Fitting a minibinder to a Bacillus HNH endonuclease

This site on a Bacillus HNH endonuclease mixes aromatic rings and leucines with asparagines and charged side chains, spread over helices, loops and strands. The chemical problem is to cover the nonpolar surfaces without stranding the polar groups, which give up their hydrogen bonds to water when buried.

The target sequence is: MEMNKKKHPLYQTWKNMRDRCYCKTNGNYKYYGAKGVTVDERWHDFDNFVYDIDNRMLNGHLLYNPDYHLDKDLKCGKIYSLENCVVLLQKENWEMAYRKQQKQIVAMNENVEIMFQSISEAGRNLSIPRNTIQYYLKNGKRHPTGYQFKYCC

The starting binder, 67 residues long, is: MKEMYRSLSPREKKIARKALRRFLRYFGFTGDVSKMTPEELVAFLRERGFSDGAIEYLKALHEVLFQ

Here is the predicted structure of the unmutated complex.
């Protein structure tokens, strides 16, 4: 190990990722580690993380620009990994456009969660008008059928 | 892959160019990135140990953004 990893441009990204998952005093632990979010075992090694960013991740080179960040939420991941992460601009024109194109939603009750590729698909399958589903997506309340709706995350 | 970057708006392409310049500068490139030939870029990346897949990706990206 001859690399001073603290000087590497990706070090802070890697450290912040680990801290929010595993450091209970981190300000974001409440939203990540406390909810079961973890880092893939391969990425516990900084050199493996760098190799995957440099050589295997689509758009990985963008992380060398501090305006970009590593995101696992658009793929609804609970694990930071090569498979689950995408690279996003911090002030998200791209994130909002990406979410728009995905349009996936989840209908859930006490017993089941059902993923749909669109509000329209959910409406057809559940026999609930599309505009009604949009209303309950916005207000977060439970539809009379018992379903609550959320965008996939 | 080239199709995704070709569909970017002019603003998005400007941001992508800036990011690619920052990336190459970190790995030691000091010249004008917009003027790198494909052969120069491939040689630069191979010297630094990038995989063939990454080299092909970055070569295509540079072509779309600067050529």
């Amino acid at each position: 190990m001859e690399m001073n990893k603290k000087k590497h441009p990706l070090y802070q990204t890697w450290k912040n990722m680990r801290d929010r998952c595993y450091c209970k005093t981190n300000g974001n632990y409440k939203y990540y580690g406390a909810k079961g979010v973890t880092v893939d075992e391969r990425w516990h090694d900084f050199d493996n993380f760098v190799y995957d960013i440099d050589n295997r991740m689509l758009n990985g080179h963008l992380l060398y620009n501090p305006d970009y960040h590593l995101d696992k939420d658009l793929k609804c991941g609970k694990i930071y990994s090569l498979e689950n992460c995408v690279v996003l601009l911090q002030k998200e024109n791209w994130e909002m456009a990406y979410r728009k194109q995905q349009k996936q939603i989840v209908a859930m009750n006490e017993n089941v969660e059902i993923m749909f590729q669109s509000i329209s698909e959910a409406g057809r399958n559940l026999s609930i008008p599309r505009n009604t589903i949009q209303y309950y997506l916005k207000n977060g309340k439970r539809h009379p059928t018992g379903y609550q709706f959320k965008y996939c995350c | 892959m080239k199709e995704m970057y070709r569909s970017l708006s002019p603003r998005e392409k400007k941001i992508a160019r800036k990011a690619l310049r920052r990336f190459l500068r970190y790995f030691g490139f000091t010249g004008d990135v917009s003027k790198m030939t494909p052969e120069e870029l491939v040689a630069f990346l191979r010297e630094r140990g990038f995989s063939d897949g990454a080299i092909e990706y970055l070569k295509a990206l540079h072509e779309v953004l600067f050529q």

All structures and binding changes here come from a computational model judging predicted interfaces, and none is measured. Each round makes one substitution in the current lead, the best design so far, and is compared with it. The first lead is the starting binder, which the model cannot place on the target with confidence.

Round 1 changes tyrosine 57 to lysine in the binder's fourth helix. The mutant should bind the target less avidly than the current lead. An aromatic ring gives way to a flexible, positively charged chain, but neither design has a reliable pose, so contacts cannot explain the decline. Tyr57 stays.

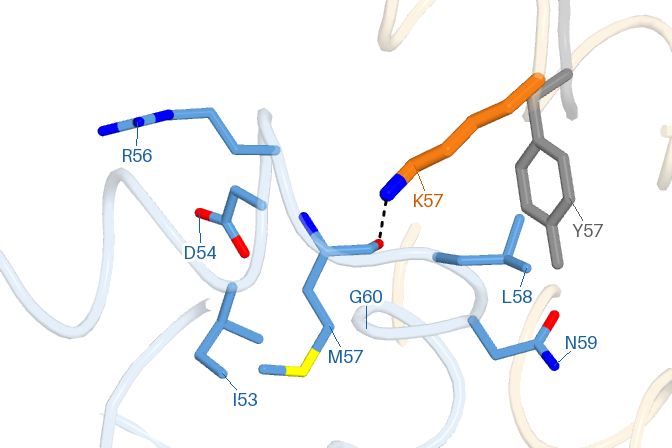
Binder tyrosine 57 (gray) to lysine (orange), with target residues in blue, including Asp54, Arg56, Leu58 and Asn59. Each close-up shows one of several predicted models, with close polar atoms joined by dashes; some don't hold up in repeat predictions, and the text doesn't count them.

Round 2 changes phenylalanine 50 to methionine in a binder loop. Our model suggests that this hinders recognition of the target. Methionine is still nonpolar, though more flexible than the ring. With both placements uncertain, no particular contact can be blamed, and Phe50 stays.

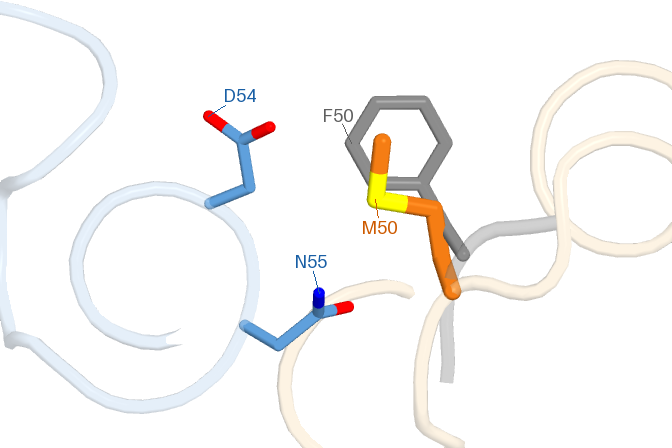
Binder phenylalanine 50 to methionine, with target Asp54 and Asn55.

Round 3 changes tyrosine 57 to asparagine. Predicted binding after this substitution is much stronger. The binder now takes a credible pose, in which Asn57 only grazes target Leu58 and His61. So light a contact hardly explains the gain. Perhaps a short, neutral side chain lets the helix settle where the longer tyrosine and lysine do not. Asn57 is carried forward.

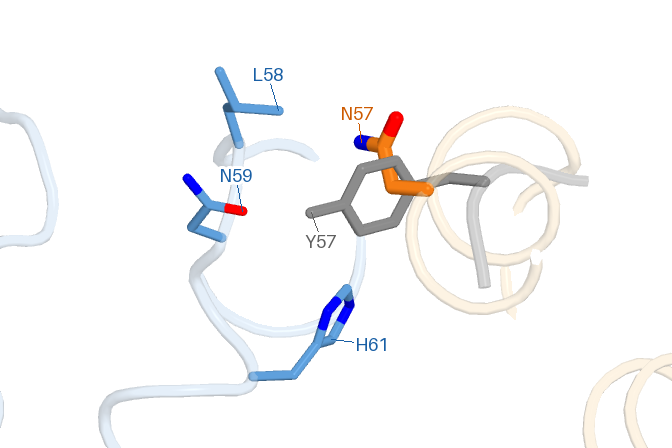
Binder tyrosine 57 to asparagine, with target Leu58, Asn59 and His61.

Round 4 changes alanine 54 to serine in the fourth helix. This mutant should bind far less avidly than the current lead. Like alanine, serine rests against target Asn55, and it adds a hydrogen bond to the backbone of target Asp54. Binder Leu61 gains contact with target His61, while binder Ser51 loses its packing against Asn55. The new bond may not repay the cost of stripping water from the hydroxyl and disturbing its neighbor. Ala54 stays.

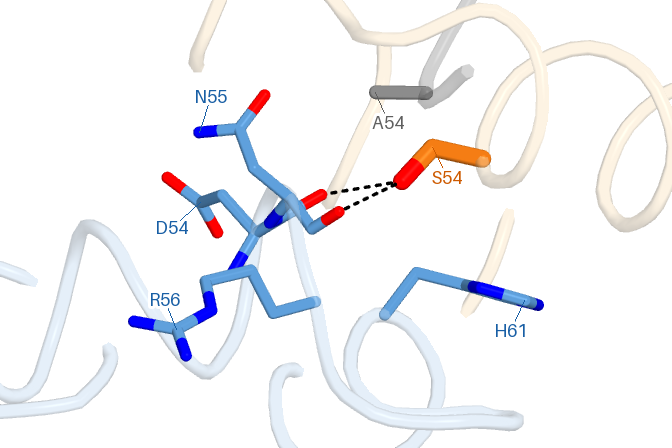
Binder alanine 54 to serine, with target Asp54, Asn55, Arg56 and His61.

Round 5 changes leucine 61 to alanine, further along the same binder helix. The model suggests that this greatly enhances recognition. The leucine only brushes target Leu62, and the alanine only brushes target His61, but binder Leu20 now packs against that histidine. Removing bulk plausibly lets the binder's second helix close onto the target. Ala61 joins Asn57 in the current lead.

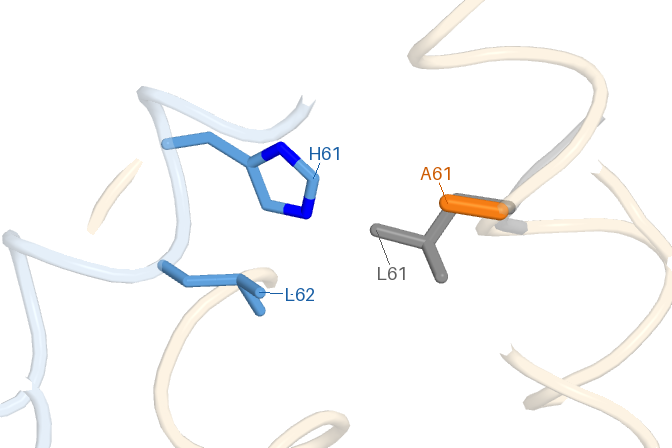
Binder leucine 61 to alanine, with target His61 and Leu62.

Round 6 changes tyrosine 26 to phenylalanine in the second helix. Computed binding afterward is about the same. Both rings lie against target His8, Pro9 and Tyr64, which suggests that the ring does the work and the hydroxyl adds little. The lead keeps Tyr26.

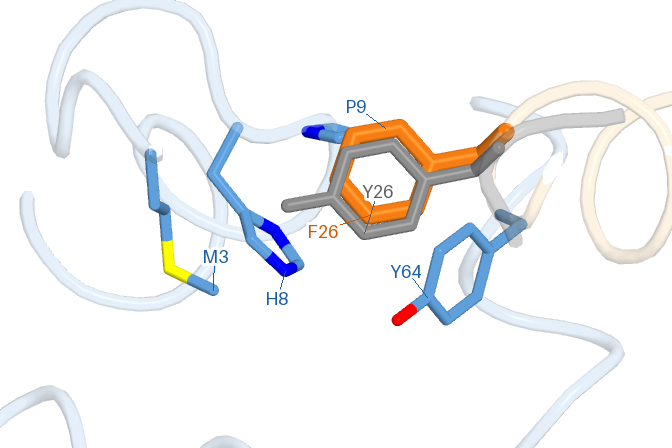
Binder tyrosine 26 to phenylalanine, with target His8, Pro9 and Tyr64.

Round 7 changes tyrosine 5 to phenylalanine in the first helix. The mutant should bind about as well as the current lead does. The ring still meets target Asn59, but its hydrogen bond to that residue goes with the hydroxyl. Binder Asn57 now packs against Asn59 and hydrogen bonds to it, which may offset the loss. Tyr5 is retained.

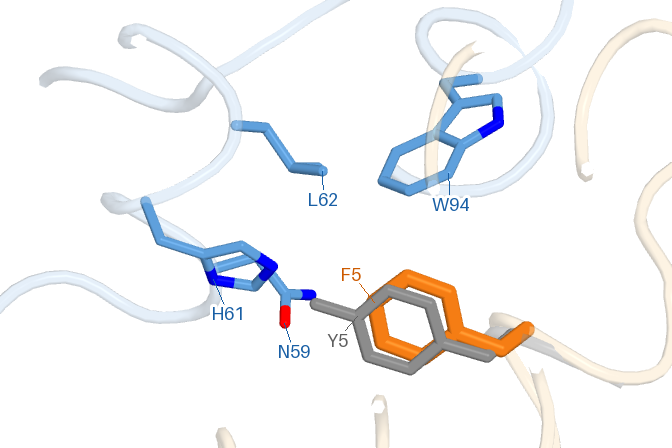
Binder tyrosine 5 to phenylalanine, with target Asn59, His61, Leu62 and Trp94.

Round 8 changes phenylalanine 23 to glutamate in the second helix. Our model suggests that this severely hinders recognition. Phe23 nestles against target His61 and Tyr64, whereas the glutamate variant has no dependable pose. A carboxylate is costly to bury and is probably a poor substitute for a flat nonpolar face beside those rings. Phe23 stays.

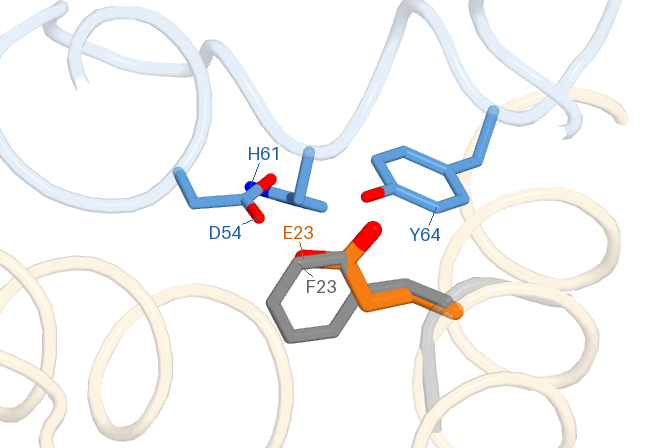
Binder phenylalanine 23 to glutamate, laid onto the earlier design's pose, with target Asp54, His61 and Tyr64.

Round 9 changes phenylalanine 23 to arginine. Binding after this substitution is predicted to be much weaker. Without the ring against target His61 and Tyr64, the model again cannot settle on a placement. Since both charges fare badly, the likely trouble is lost nonpolar packing rather than the sign of the charge. The lead is unchanged.

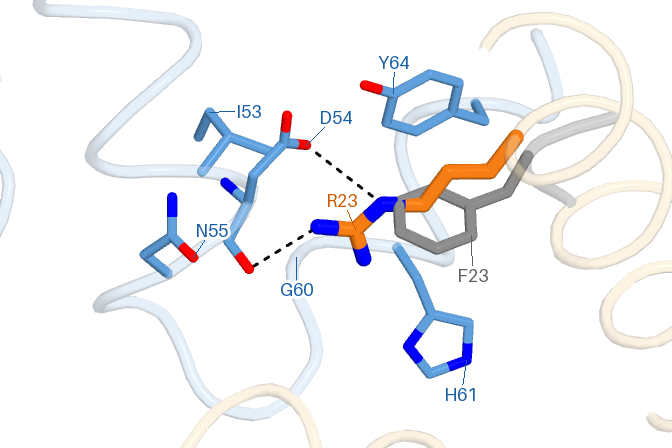
Binder phenylalanine 23 to arginine, with target Asp54, Asn55, His61 and Tyr64.

Round 10 changes phenylalanine 50 to methionine again, now alongside Asn57 and Ala61. This mutant should bind roughly as the current lead does. Methionine takes over the ring's packing against target Asp54, although binder Phe27 loses contact with target Tyr64. The same substitution is unfavorable in round 2, so its effect appears to depend on the surrounding design. Phe50 stays.

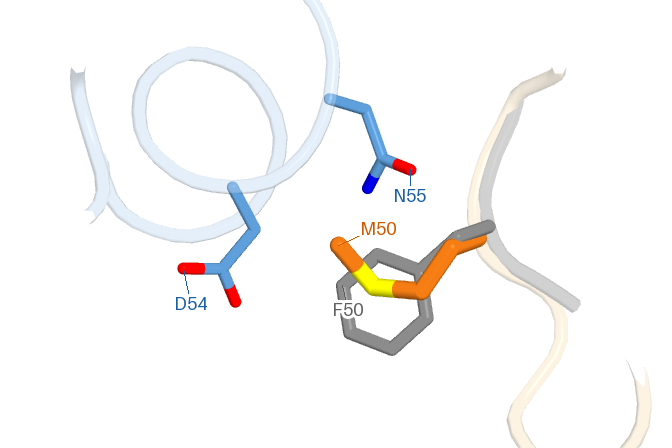
Binder phenylalanine 50 to methionine, with target Asp54 and Asn55.

Round 11 changes phenylalanine 27 to proline in the second helix. The model points to a large loss of recognition. Phe27 leans on target Tyr64, and the proline variant cannot be placed reliably. Proline removes the aromatic surface and, lacking a backbone amide hydrogen, may also distort the helix. It is not kept.

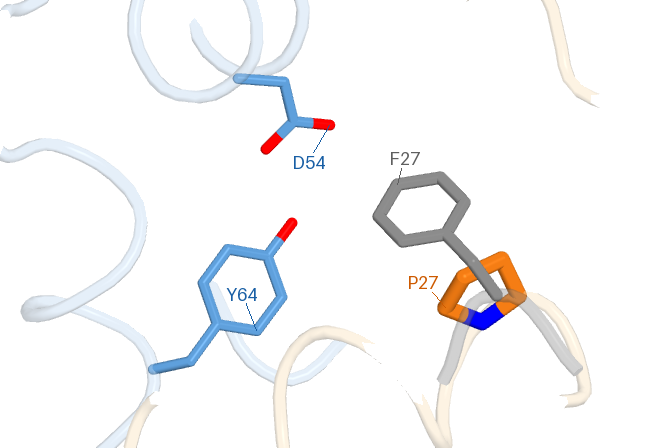
Binder phenylalanine 27 to proline, with target Asp54 and Tyr64.

Round 12 changes phenylalanine 27 to valine. Modelled binding afterward is far weaker. Valine keeps no consistent contact with Tyr64 or any other target residue, and binder Ala19 loses its packing against target Tyr68. Being nonpolar is apparently not enough here, since valine and proline both lack the ring's reach, and both suit a helix less well. Phe27 stays.

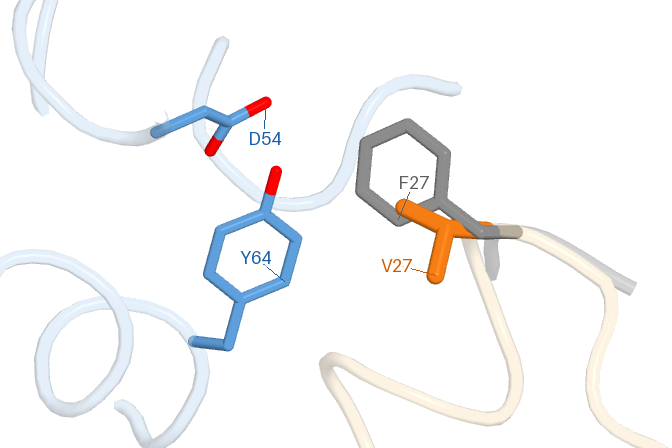
Binder phenylalanine 27 to valine, with target Asp54 and Tyr64.

Round 13 changes phenylalanine 50 to serine. The mutant should bind much less avidly than the current lead. Packing against target Asp54 gives way to a faint touch on target Asn55. Binder Ile15 and Phe23 pick up target Asn65 and Asp54, respectively, but binder Tyr5, Ala19 and Phe27 lose their packing against target Asn59, Tyr68 and Tyr64. A large nonpolar residue in this loop, whether phenylalanine or methionine, seems to keep the wider interface aligned. Serine is set aside.

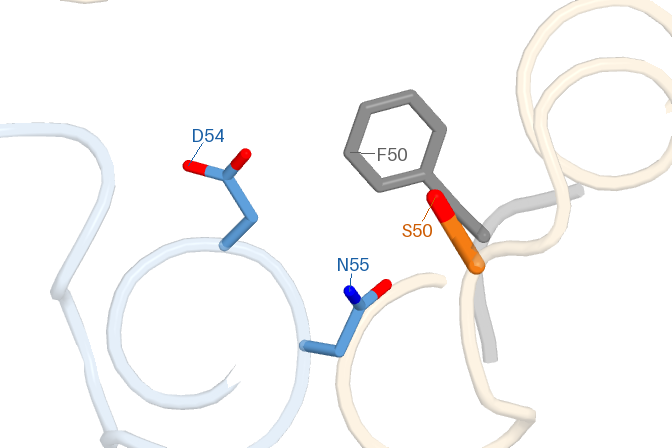
Binder phenylalanine 50 to serine, with target Asp54 and Asn55.

Round 14 changes phenylalanine 23 to glutamine. Our model suggests that this hinders recognition. Glutamine preserves the contacts with target His61 and Tyr64 and adds a hydrogen bond to target Asp54. However, binder Tyr5 trades its hydrogen bond and packing with target Asn59 for contact with His61, binder Ala19 shifts from target Tyr68 to Tyr64, and binder Ile15 gains target Asn65. A neutral amide seems easier to accommodate than a charge, yet seats the binder less well than the ring. Phe23 stays.

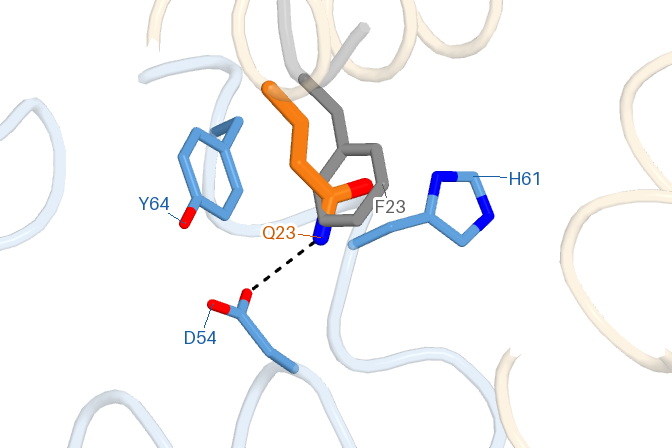
Binder phenylalanine 23 to glutamine, with target Asp54, His61 and Tyr64.

Round 15 changes alanine 19 to leucine in the second helix. Binding after this substitution is expected to be much weaker. The alanine methyl fits against target Leu62 and Tyr68, while the leucine variant finds no convincing pose. The helix probably lies too close to the target here to admit a larger side chain. Ala19 is retained.

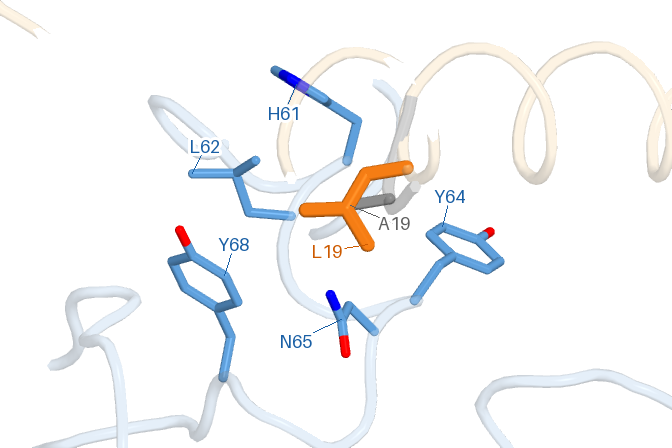
Binder alanine 19 to leucine, with target Leu62, Tyr64, Asn65 and Tyr68.

Round 16 changes glycine 53 to phenylalanine in the fourth helix. The mutant should bind more avidly than the current lead. Glycine has no lasting contact with the target, whereas the ring spreads across target Arg56, Met57 and Leu58. Covering their nonpolar portions is a likely source of the gain, and replacing flexible glycine may also steady the helix. Phe53 is carried forward.

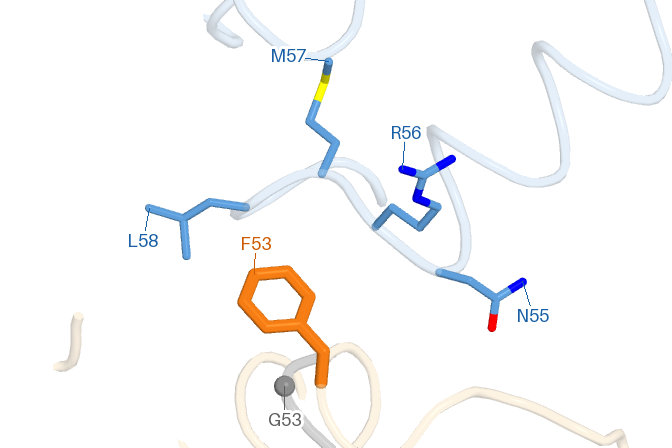
Binder glycine 53 to phenylalanine, with target Arg56, Met57 and Leu58.

Round 17 changes phenylalanine 53 to aspartate. The model suggests that this impairs recognition. The packing against target Arg56, Met57 and Leu58 disappears. Although aspartate could in principle pair with the arginine, it forms no persistent contact, so this patch seems to reward coverage over a complementary charge. Phe53 stays.

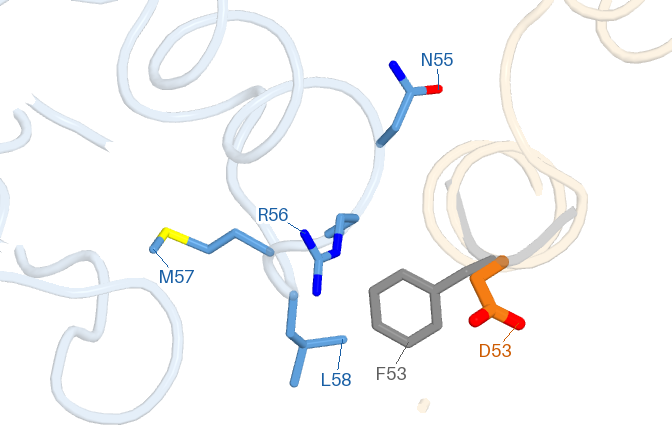
Binder phenylalanine 53 to aspartate, with target Arg56, Met57 and Leu58.

Round 18 changes tyrosine 26 to lysine. Predicted binding afterward is far weaker. The ring that covers target His8, Pro9 and Tyr64 is gone, and the binder's placement becomes uncertain. Because phenylalanine is tolerated here, the likely need is a broad aromatic face, which a slender, charged lysine cannot supply. Tyr26 stays.

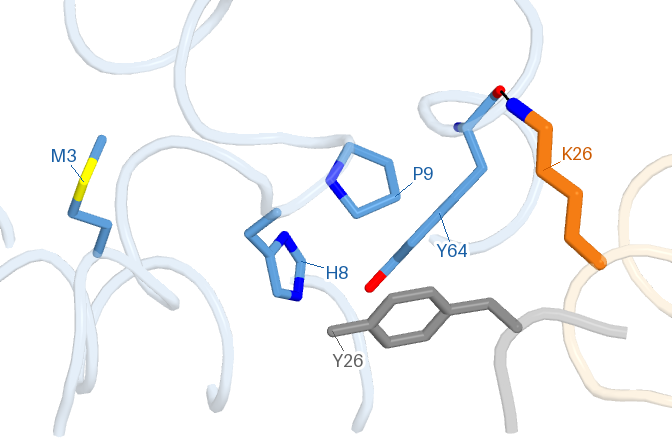
Binder tyrosine 26 to lysine, with target His8, Pro9 and Tyr64.

The best design overall combines tyrosine 57 to asparagine, leucine 61 to alanine and glycine 53 to phenylalanine. It is predicted to bind far better than the start, and its interface is modelled with confidence.

Its sequence is: MKEMYRSLSPREKKIARKALRRFLRYFGFTGDVSKMTPEELVAFLRERGFSDFAIENLKAAHEVLFQ

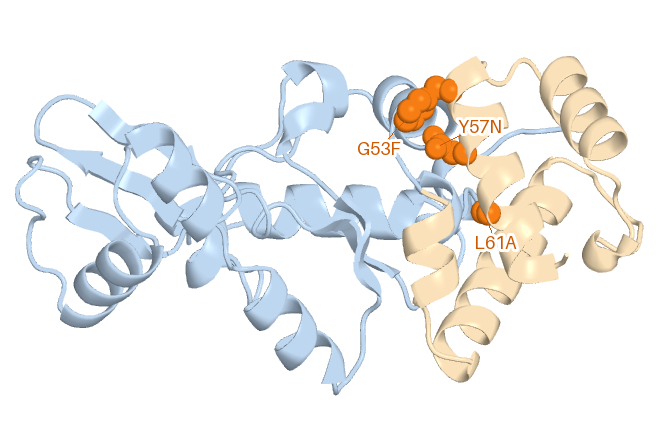
The whole final complex, with the target pale blue, the binder pale orange and the side chains that differ from the start as orange spheres.

The predictions favor a binder whose second helix gathers aromatic rings around target Tyr64. Binder Phe23, Tyr26 and Phe27 all meet it, with Phe23 also reaching target His61 and Tyr26 covering target His8 and Pro9. Binder Leu20 and Leu58 add packing against His61, while the small Ala19 fits against target Leu62, Asn65 and Tyr68. Binder Glu12, Ile15 and Arg22 extend this face toward target Leu89, Tyr68 and Asn65, though no round tests them. Either tyrosine or phenylalanine serves at binder position 26, and also at position 5, beside target Asn59.

In the binder's loop and fourth helix, the predictions favor a large nonpolar side chain at position 50 against target Asp54, and a ring at 53 over target Arg56, Met57 and Leu58. They prefer alanine at 54, which joins binder Ser51 against target Asn55, and compact residues at 57 and 61. They argue against charged or polar replacements for the rings at 23, 26, 50 and 53, against proline or valine at 27, and against added bulk at 19. An extra hydrogen bond is not enough reason to keep a substitution, since serine at 54 and glutamine at 23 each make one while disturbing other contacts, and both weaken predicted binding.